# Nanobody substitutions against a *Lonepinella koalarum* protein

The target is a putative GNAT family N-acyltransferase from *Lonepinella koalarum*.

Target sequence: MMITEVWQLALVYEVRKSSVVIDENLPIDKEFDEEYGKTYHYVLIEQNGVGIATARLNISNKDYGKIERVAVAKGFKGQGYGRQIIQKAEAELKKLGYHRIVIKSRQSVVEFYQKLGYVADENSKEDGFIATIMVEKEV

Starting nanobody, numbered sequentially: QVQLQESGGGLVQAGGSLRLSCAASGNISRINVMGWYRQAPGKEREFVAGIHNVITVYADSVKGRFTISRDNAKNTVYLQMNSLKPEDTAVYYCAAYDVSVRKSYWGQGTQVTVSS

Backbone model:
């Protein structure tokens, strides 16, 4: 379910900060790159006021929904929450009328998305500082 | 221990604009997420918009018409409301959340009335 509360927004920020900025040493302004004027939605898994996982839904393209900034809080990694947050994001994008979902994945974790039914586009590989590949799924 | 004071409400004709302000005071050093809710007579309070750093979220009913922003130097959040409709008539409440103690803070509200 997409977030609709101020306290939920606080948890989205904390999960992203704790799982990516701190754990991967990414500068905060590189992780928090939301652009003025663009519309984003957020999904969250929380329990008893503790943020567990989040993802950003980018719906700026009318032909596909994009899942971005997938994050699982440090104490909850390896427990299936990555799968659950992707499934939650897919459900919300489907409710918005999207039938094609895309994700820009690191090449090193493409198998995770393939197990969730995503197909890698080998023509989209980029081998820059962080090697990436686009994966997509019809829902 | 955190006080929120809304201002900027009033009467405006449909199609007009208003800018709401919410100033935070007290022990605000840990108050980084703020937002707006509204409540029309006989209805439940509903979320309008929220801001935390560069992350903003809007209710579907106000997207493209309302813009939330924050002046960190003044500890003040703003709601710019454009293209106002009679349906936007409500008391608007400022809210803040302190994640470290899991506590919400609320303002007393400011009335917005949109006439046709």
């Amino acid at each position: 379910m997409m977030i609709t509360e101020v306290w939920q927004l606080a948890l989205v920020y904390e999960v992203r900060k704790s799982s990516v900025v701190i754990d991967e040493n990414l500068p905060i302004d590189k992780e928090f790159d939301e652009e003025y004027g663009k519309t984003y939605h957020y999904v969250l898994i929380e329990q008893n006021g503790v943020g567990i996982a989040t993802a950003r839904l980018n719906i700026s393209n009318k032909d596909y929904g994009k899942i971005e900034r997938v994050a699982v809080a440090k104490g909850f990694k390896g427990q299936g929450y990555g799968r659950q947050i992707i499934q939650k994001a897919e459900a919300e994008l489907k409710k918005l009328g999207y039938h094609r979902i895309v994700i820009k994945s690191r090449q090193s974790v493409v198998e995770f998305y393939q197990k969730l039914g995503y197909v890698a586009d080998e023509n989209s590989k980029e081998d820059g500082f962080i090697a990436t590949i686009m994966v997509e799924k019809e829902v | 221990q955190v006080q929120l004071q809304e201002s900027g409400g009033g009467l405006v004709q449909a199609g007009g604009s208003l800018r709401l302000s919410c100033a935070a005071s007290g022990n605000i050093s840990r108050i980084n997420v703020m937002g707006w809710y509204r409540q029309a007579p006989g209805k439940e309070r509903e979320f309008v918009a929220g801001i935390h750093n560069v992350i903003t979220v809007y209710a579907d009913s106000v997207k493209g018409r309302f813009t939330i922003s924050r002046d960190n130097a003044k500890n003040t959040v703003y709601l710019q409301m454009n293209s106002l409709k009679p349906e936007d008539t409500a008391v608007y409440y400022c809210a803040a959340y302190d994640v470290s103690v899991r506590k919400s803070y609320w303002g007393q509200g400011t009335q917005v009335t949109v006439s046709s």

All structures and effects described here are computed, not measured.

## The binder's CDR loops

What happens with I to T at position 28 and V to A at 33, in CDR1? I28 has no steady contact; V33 touches target V6, L9 and A10.

Prediction: a large loss, with no reliable binding arrangement. Either substitution could be responsible.

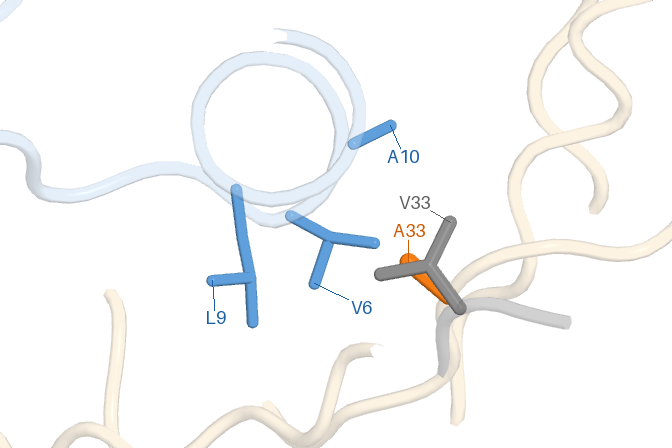
V to A at 33, overlaid on the earlier pose near target V6, L9 and A10 (old side chain gray, new orange, target blue). In every panel, a dashed line is a polar contact in that particular model; the text goes by what most predictions agree on, which may be fewer bonds.

How about Y to F at 97 and S to Q at 104, in CDR3? Y97 meets target W7 and A10; S104 has no lasting partner.

Prediction: strongly disfavored. F97 keeps both contacts and Q104 grazes target V6 and W7, leaving the loss unexplained.

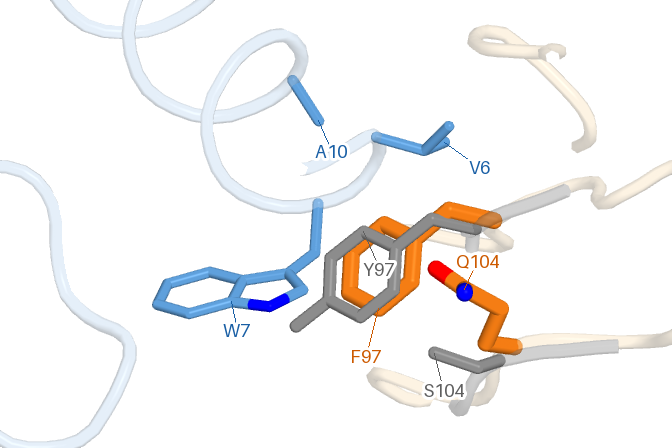
Y to F at 97 and S to Q at 104, near target V6, W7 and A10.

Can CDR2 take H to R at 52 and N to F at 53? H52 touches target L9 and Y13; N53 hydrogen-bonds to that tyrosine.

Prediction: severely damaging, with placement uncertain. Arginine may suit this largely nonpolar patch poorly, and phenylalanine cannot retain the hydrogen bond.

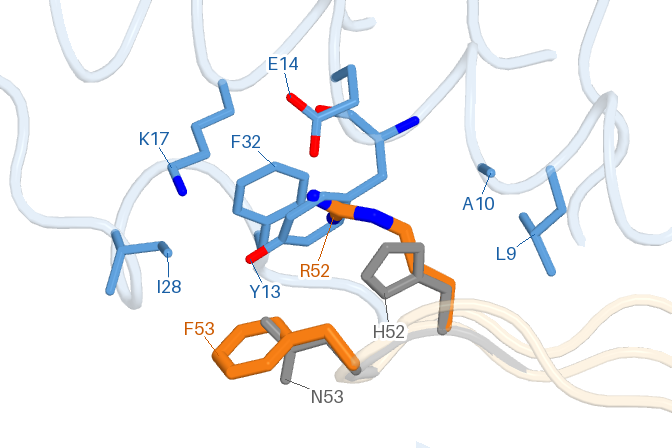
H to R at 52 and N to F at 53, overlaid on the earlier pose near target L9, Y13 and F32.

What follows from V to M at 33 and H to V at 52? Both original residues touch target L9.

Prediction: the complex is greatly destabilized, and its geometry is unresolved. Methionine's length or valine's branching may crowd the target helix.

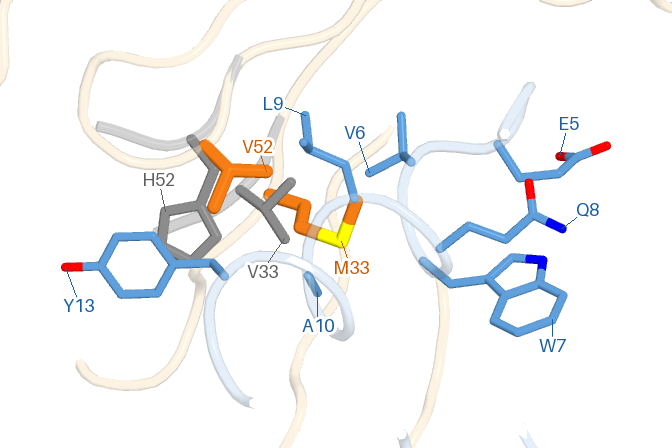
V to M at 33 and H to V at 52, overlaid on the earlier pose near target V6, L9 and Y13.

What about V to F at 54 and I to V at 55? In CDR2, V54 contacts target F32 and E34, and I55 contacts target L9, F32 and Y42.

Prediction: another large loss, without a dependable pose. Enlarging one side chain while shortening its neighbor may spoil the fit.

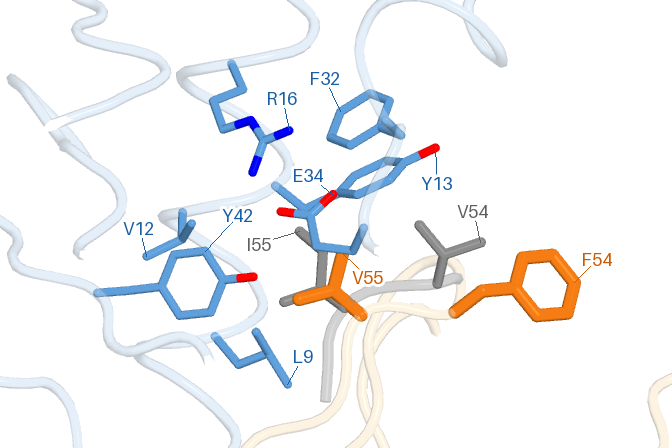
V to F at 54 and I to V at 55, overlaid on the earlier pose near target L9, F32 and Y42.

## CDR2 and its surroundings

How do H to A at 52 and V to I at 57 fare? H52 lies against target L9 and Y13, V57 against target I3 and Y42.

Prediction: a gain, and both substitutions carry forward. A52 keeps its contacts, I57 adds target L9, and binder N32 and V99 reach target Y13 and L11, respectively. Less bulk at 52 and more at 57 may improve nonpolar packing.

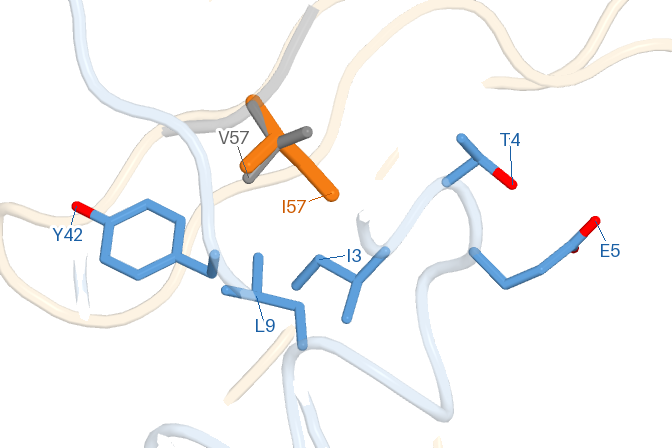
V to I at 57, near target I3, L9 and Y42.

What do N to T at 32 and G to F at 50 do to the best design so far? N32 in CDR1 touches target Y13; G50 in CDR2 only brushes target L9.

Prediction: affinity decreases sharply. The pose shifts as F50 meets target T4, E5 and V6, displacing framework F47 from the latter two. Binder positions 32 and 52 lose target Y13. The added ring probably lacks room.

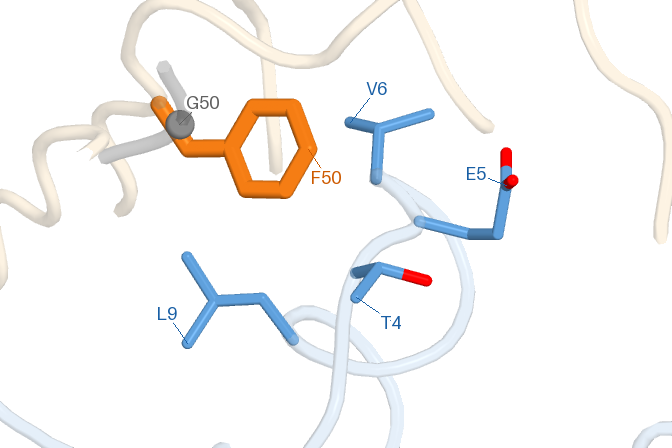
G to F at 50, near target T4, E5, V6 and L9.

What of A to L at 52 and T to S at 56? A52 contacts target L9 and Y13; T56 skims target Y42.

Prediction: heavily disfavored. L52 retains its partners, S56 hydrogen-bonds to target K38's backbone, and contacts appear with target Y36 and T39. However, binder N32 and N53 lose target Y13, and V54 loses target F32. Leucine may wedge the surfaces apart.

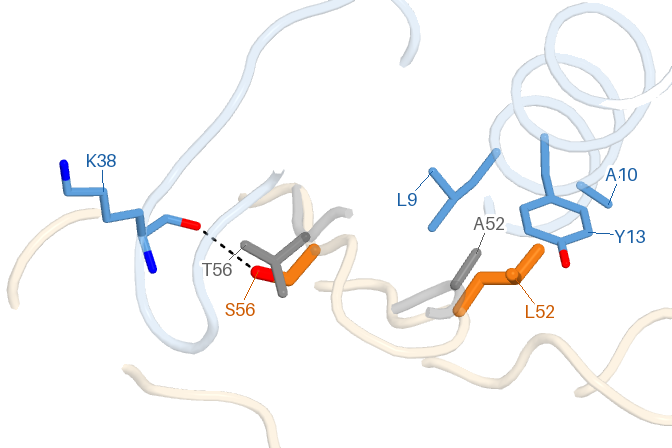
A to L at 52 and T to S at 56, near target L9, Y13 and K38.

## The target helix and the neighboring surface

How does the complex respond to V to L at 33 and Y to D at 97? V33 covers target V6, L9 and A10; Y97 meets target W7 and A10.

Prediction: a large loss, with no trustworthy pose. Leucine may be too bulky, while aspartate replaces a ring with charge beside nonpolar residues.

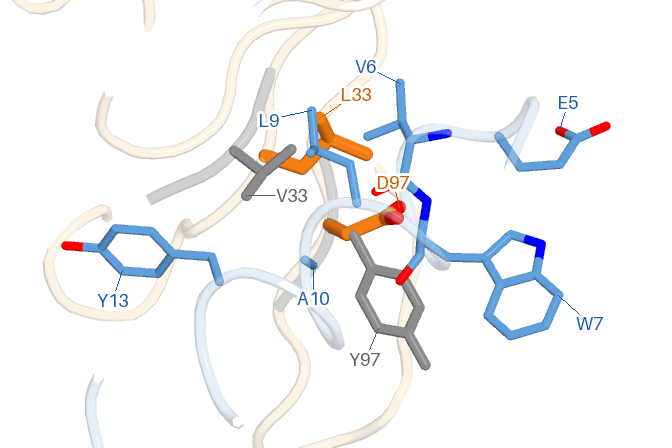
V to L at 33 and Y to D at 97, overlaid on the earlier pose near target V6, W7 and A10.

What about N to E at 53 and Y to R at 97? N53 rests on target Y13, Y97 on target W7 and A10.

Prediction: affinity decreases. Those contacts survive, so the cost may lie in partly burying charges.

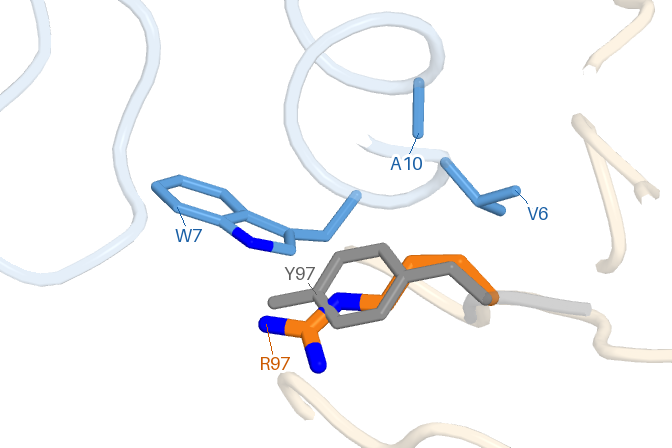
Y to R at 97, near target V6, W7 and A10.

What happens with N to Y at 53 and Y to K at 58, both in CDR2? N53 touches only target Y13; Y58 has no consistent contact.

Prediction: advantageous, and both are kept. Y53 spans target Y13, I28 and F32, while K58 grazes target T39. Binder I55 gains target Y13, although V54 loses target E34 and Y97 loses target A10. The new ring's broader packing plausibly helps.

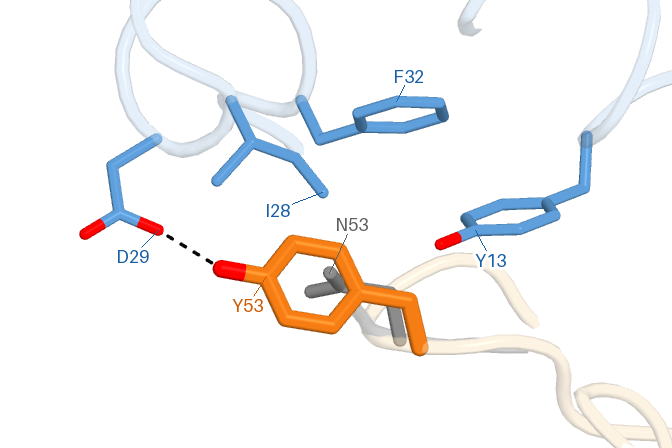
N to Y at 53, near target Y13, I28, D29 and F32.

How do N to K at 32, I to T at 51, Y to T at 53 and I to L at 57 combine? N32 touches target Y13, and I51 brushes target L9. Y53 spans target Y13, I28 and F32; I57 meets target I3, T4, L9 and Y42.

Prediction: strongly destabilizing. K32 and T51 keep their partners, but T53 merely skims target Y13 and Y36, and L57 loses target Y42. That lost packing probably outweighs small gains elsewhere.

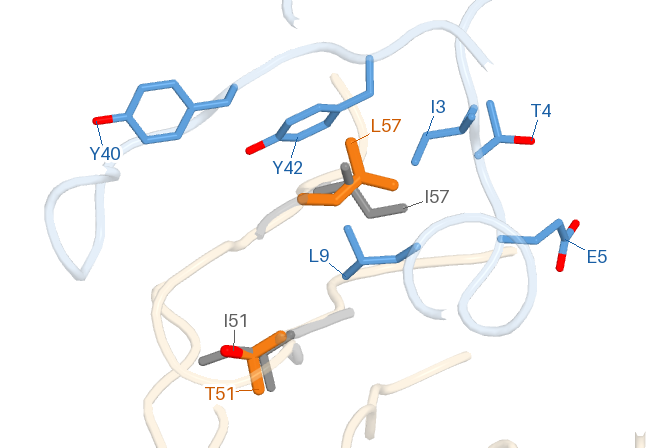
I to L at 57 and I to T at 51, near target I3, T4, L9 and Y42.

## CDR3 and its partner loops

What results from I to K at 51, V to E at 54, V to Y at 99 and R to M at 102? I51 grazes target L9, V54 touches target F32, V99 meets target A10 and L11, and R102 hydrogen-bonds to target N48's backbone.

Prediction: severely damaging, with no credible placement. New charges at nonpolar positions and removal of a hydrogen-bond donor may both contribute.

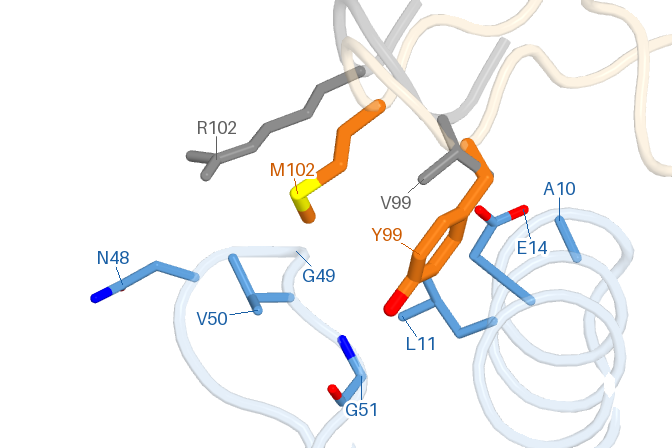
V to Y at 99 and R to M at 102, overlaid on the earlier pose near target A10, L11 and N48.

What about V to A at 33, Y to W at 97, V to S at 99 and S to Q at 104? V33 contacts target V6, L9 and A10, Y97 target W7, and V99 target A10 and L11. S104 has no steady partner.

Prediction: affinity increases, and all four carry forward. A33 retains target V6 and A10, W97 covers target W7 and A10, and S99 hydrogen-bonds to target E14. Q104 brushes target V6 and W7; binder I55 gains target V12. The larger ring and new bond may help. A33 and Q104 each appeared in earlier losses, so their context seems to matter.

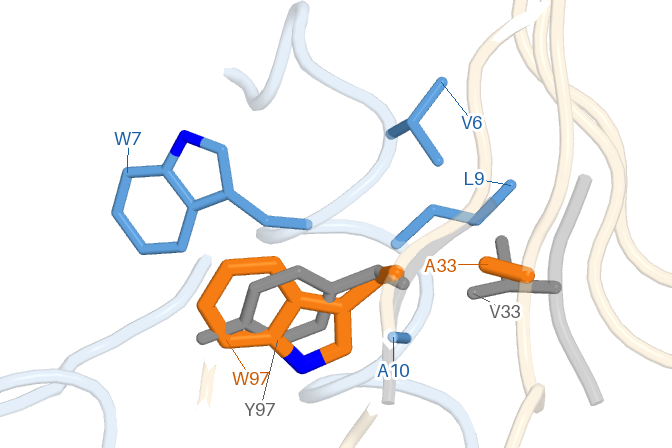
V to A at 33 and Y to W at 97, near target V6, W7, L9 and A10.

How do I to V at 57 and S to Q at 99 compare? I57 touches target I3, T4, L9 and Y42; S99 hydrogen-bonds to target E14.

Prediction: a loss. V57 gives up target T4, and Q99 touches target E14 without the hydrogen bond. Either could explain the decline.

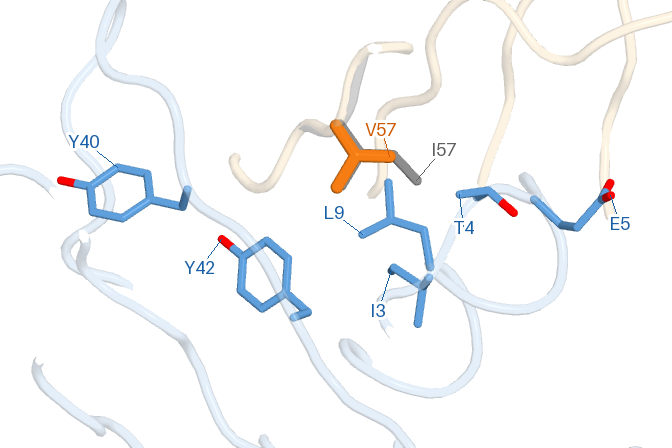
I to V at 57, near target I3, T4, L9 and Y42.

What follows from G to E at 50, Y to W at 53, A to I at 95 and R to P at 102? G50 brushes target V6 and L9, A95 target V6, and R102 target N48, G49 and V50. Y53 contacts target Y13, I28 and F32 and hydrogen-bonds to target D29.

Prediction: greatly disfavored, with the pose undetermined. Added bulk may crowd the helix, and proline may distort CDR3.

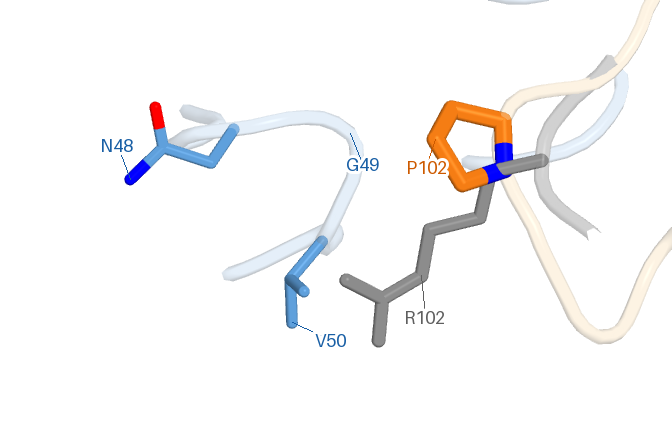
R to P at 102, overlaid on the earlier pose near target N48, G49 and V50.

## What this target wants

The best design overall comes from trial 14, with a confidently modelled interface and a large predicted gain over the start.

Final sequence: QVQLQESGGGLVQAGGSLRLSCAASGNISRINAMGWYRQAPGKEREFVAGIAYVITIKADSVKGRFTISRDNAKNTVYLQMNSLKPEDTAVYYCAAWDSSVRKQYWGQGTQVTVSS

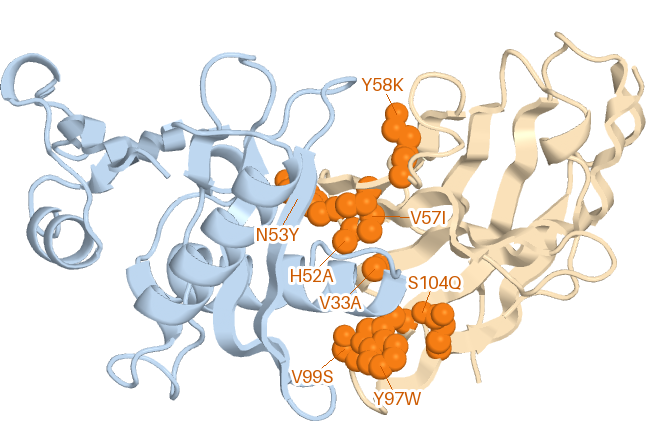
The final complex, with target pale blue, binder pale orange and substituted side chains as orange spheres.

The predictions favor small binder residues against the target helix (A33, G50, A52), flanked by aromatics: Y53 against target Y13, I28 and F32, and W97 against target W7 and A10. Binder V54, I55 and I57 supply branched nonpolar packing across target F32, L9, Y42 and I3. Framework Y37 and F47 hold target E5 and V6. Hydrogen bonds link binder N32 and S99 to target E14, Y53 to target D29, and Y37 to target E5 and the V6 backbone.

The calculations argue against extra bulk at binder positions 33, 50 and 52, and charge at 53, 54 and 97. Aromaticity alone appears insufficient, since variants carrying F53, W53 or F97 all lose. Because every trial combines substitutions, these preferences remain inferences.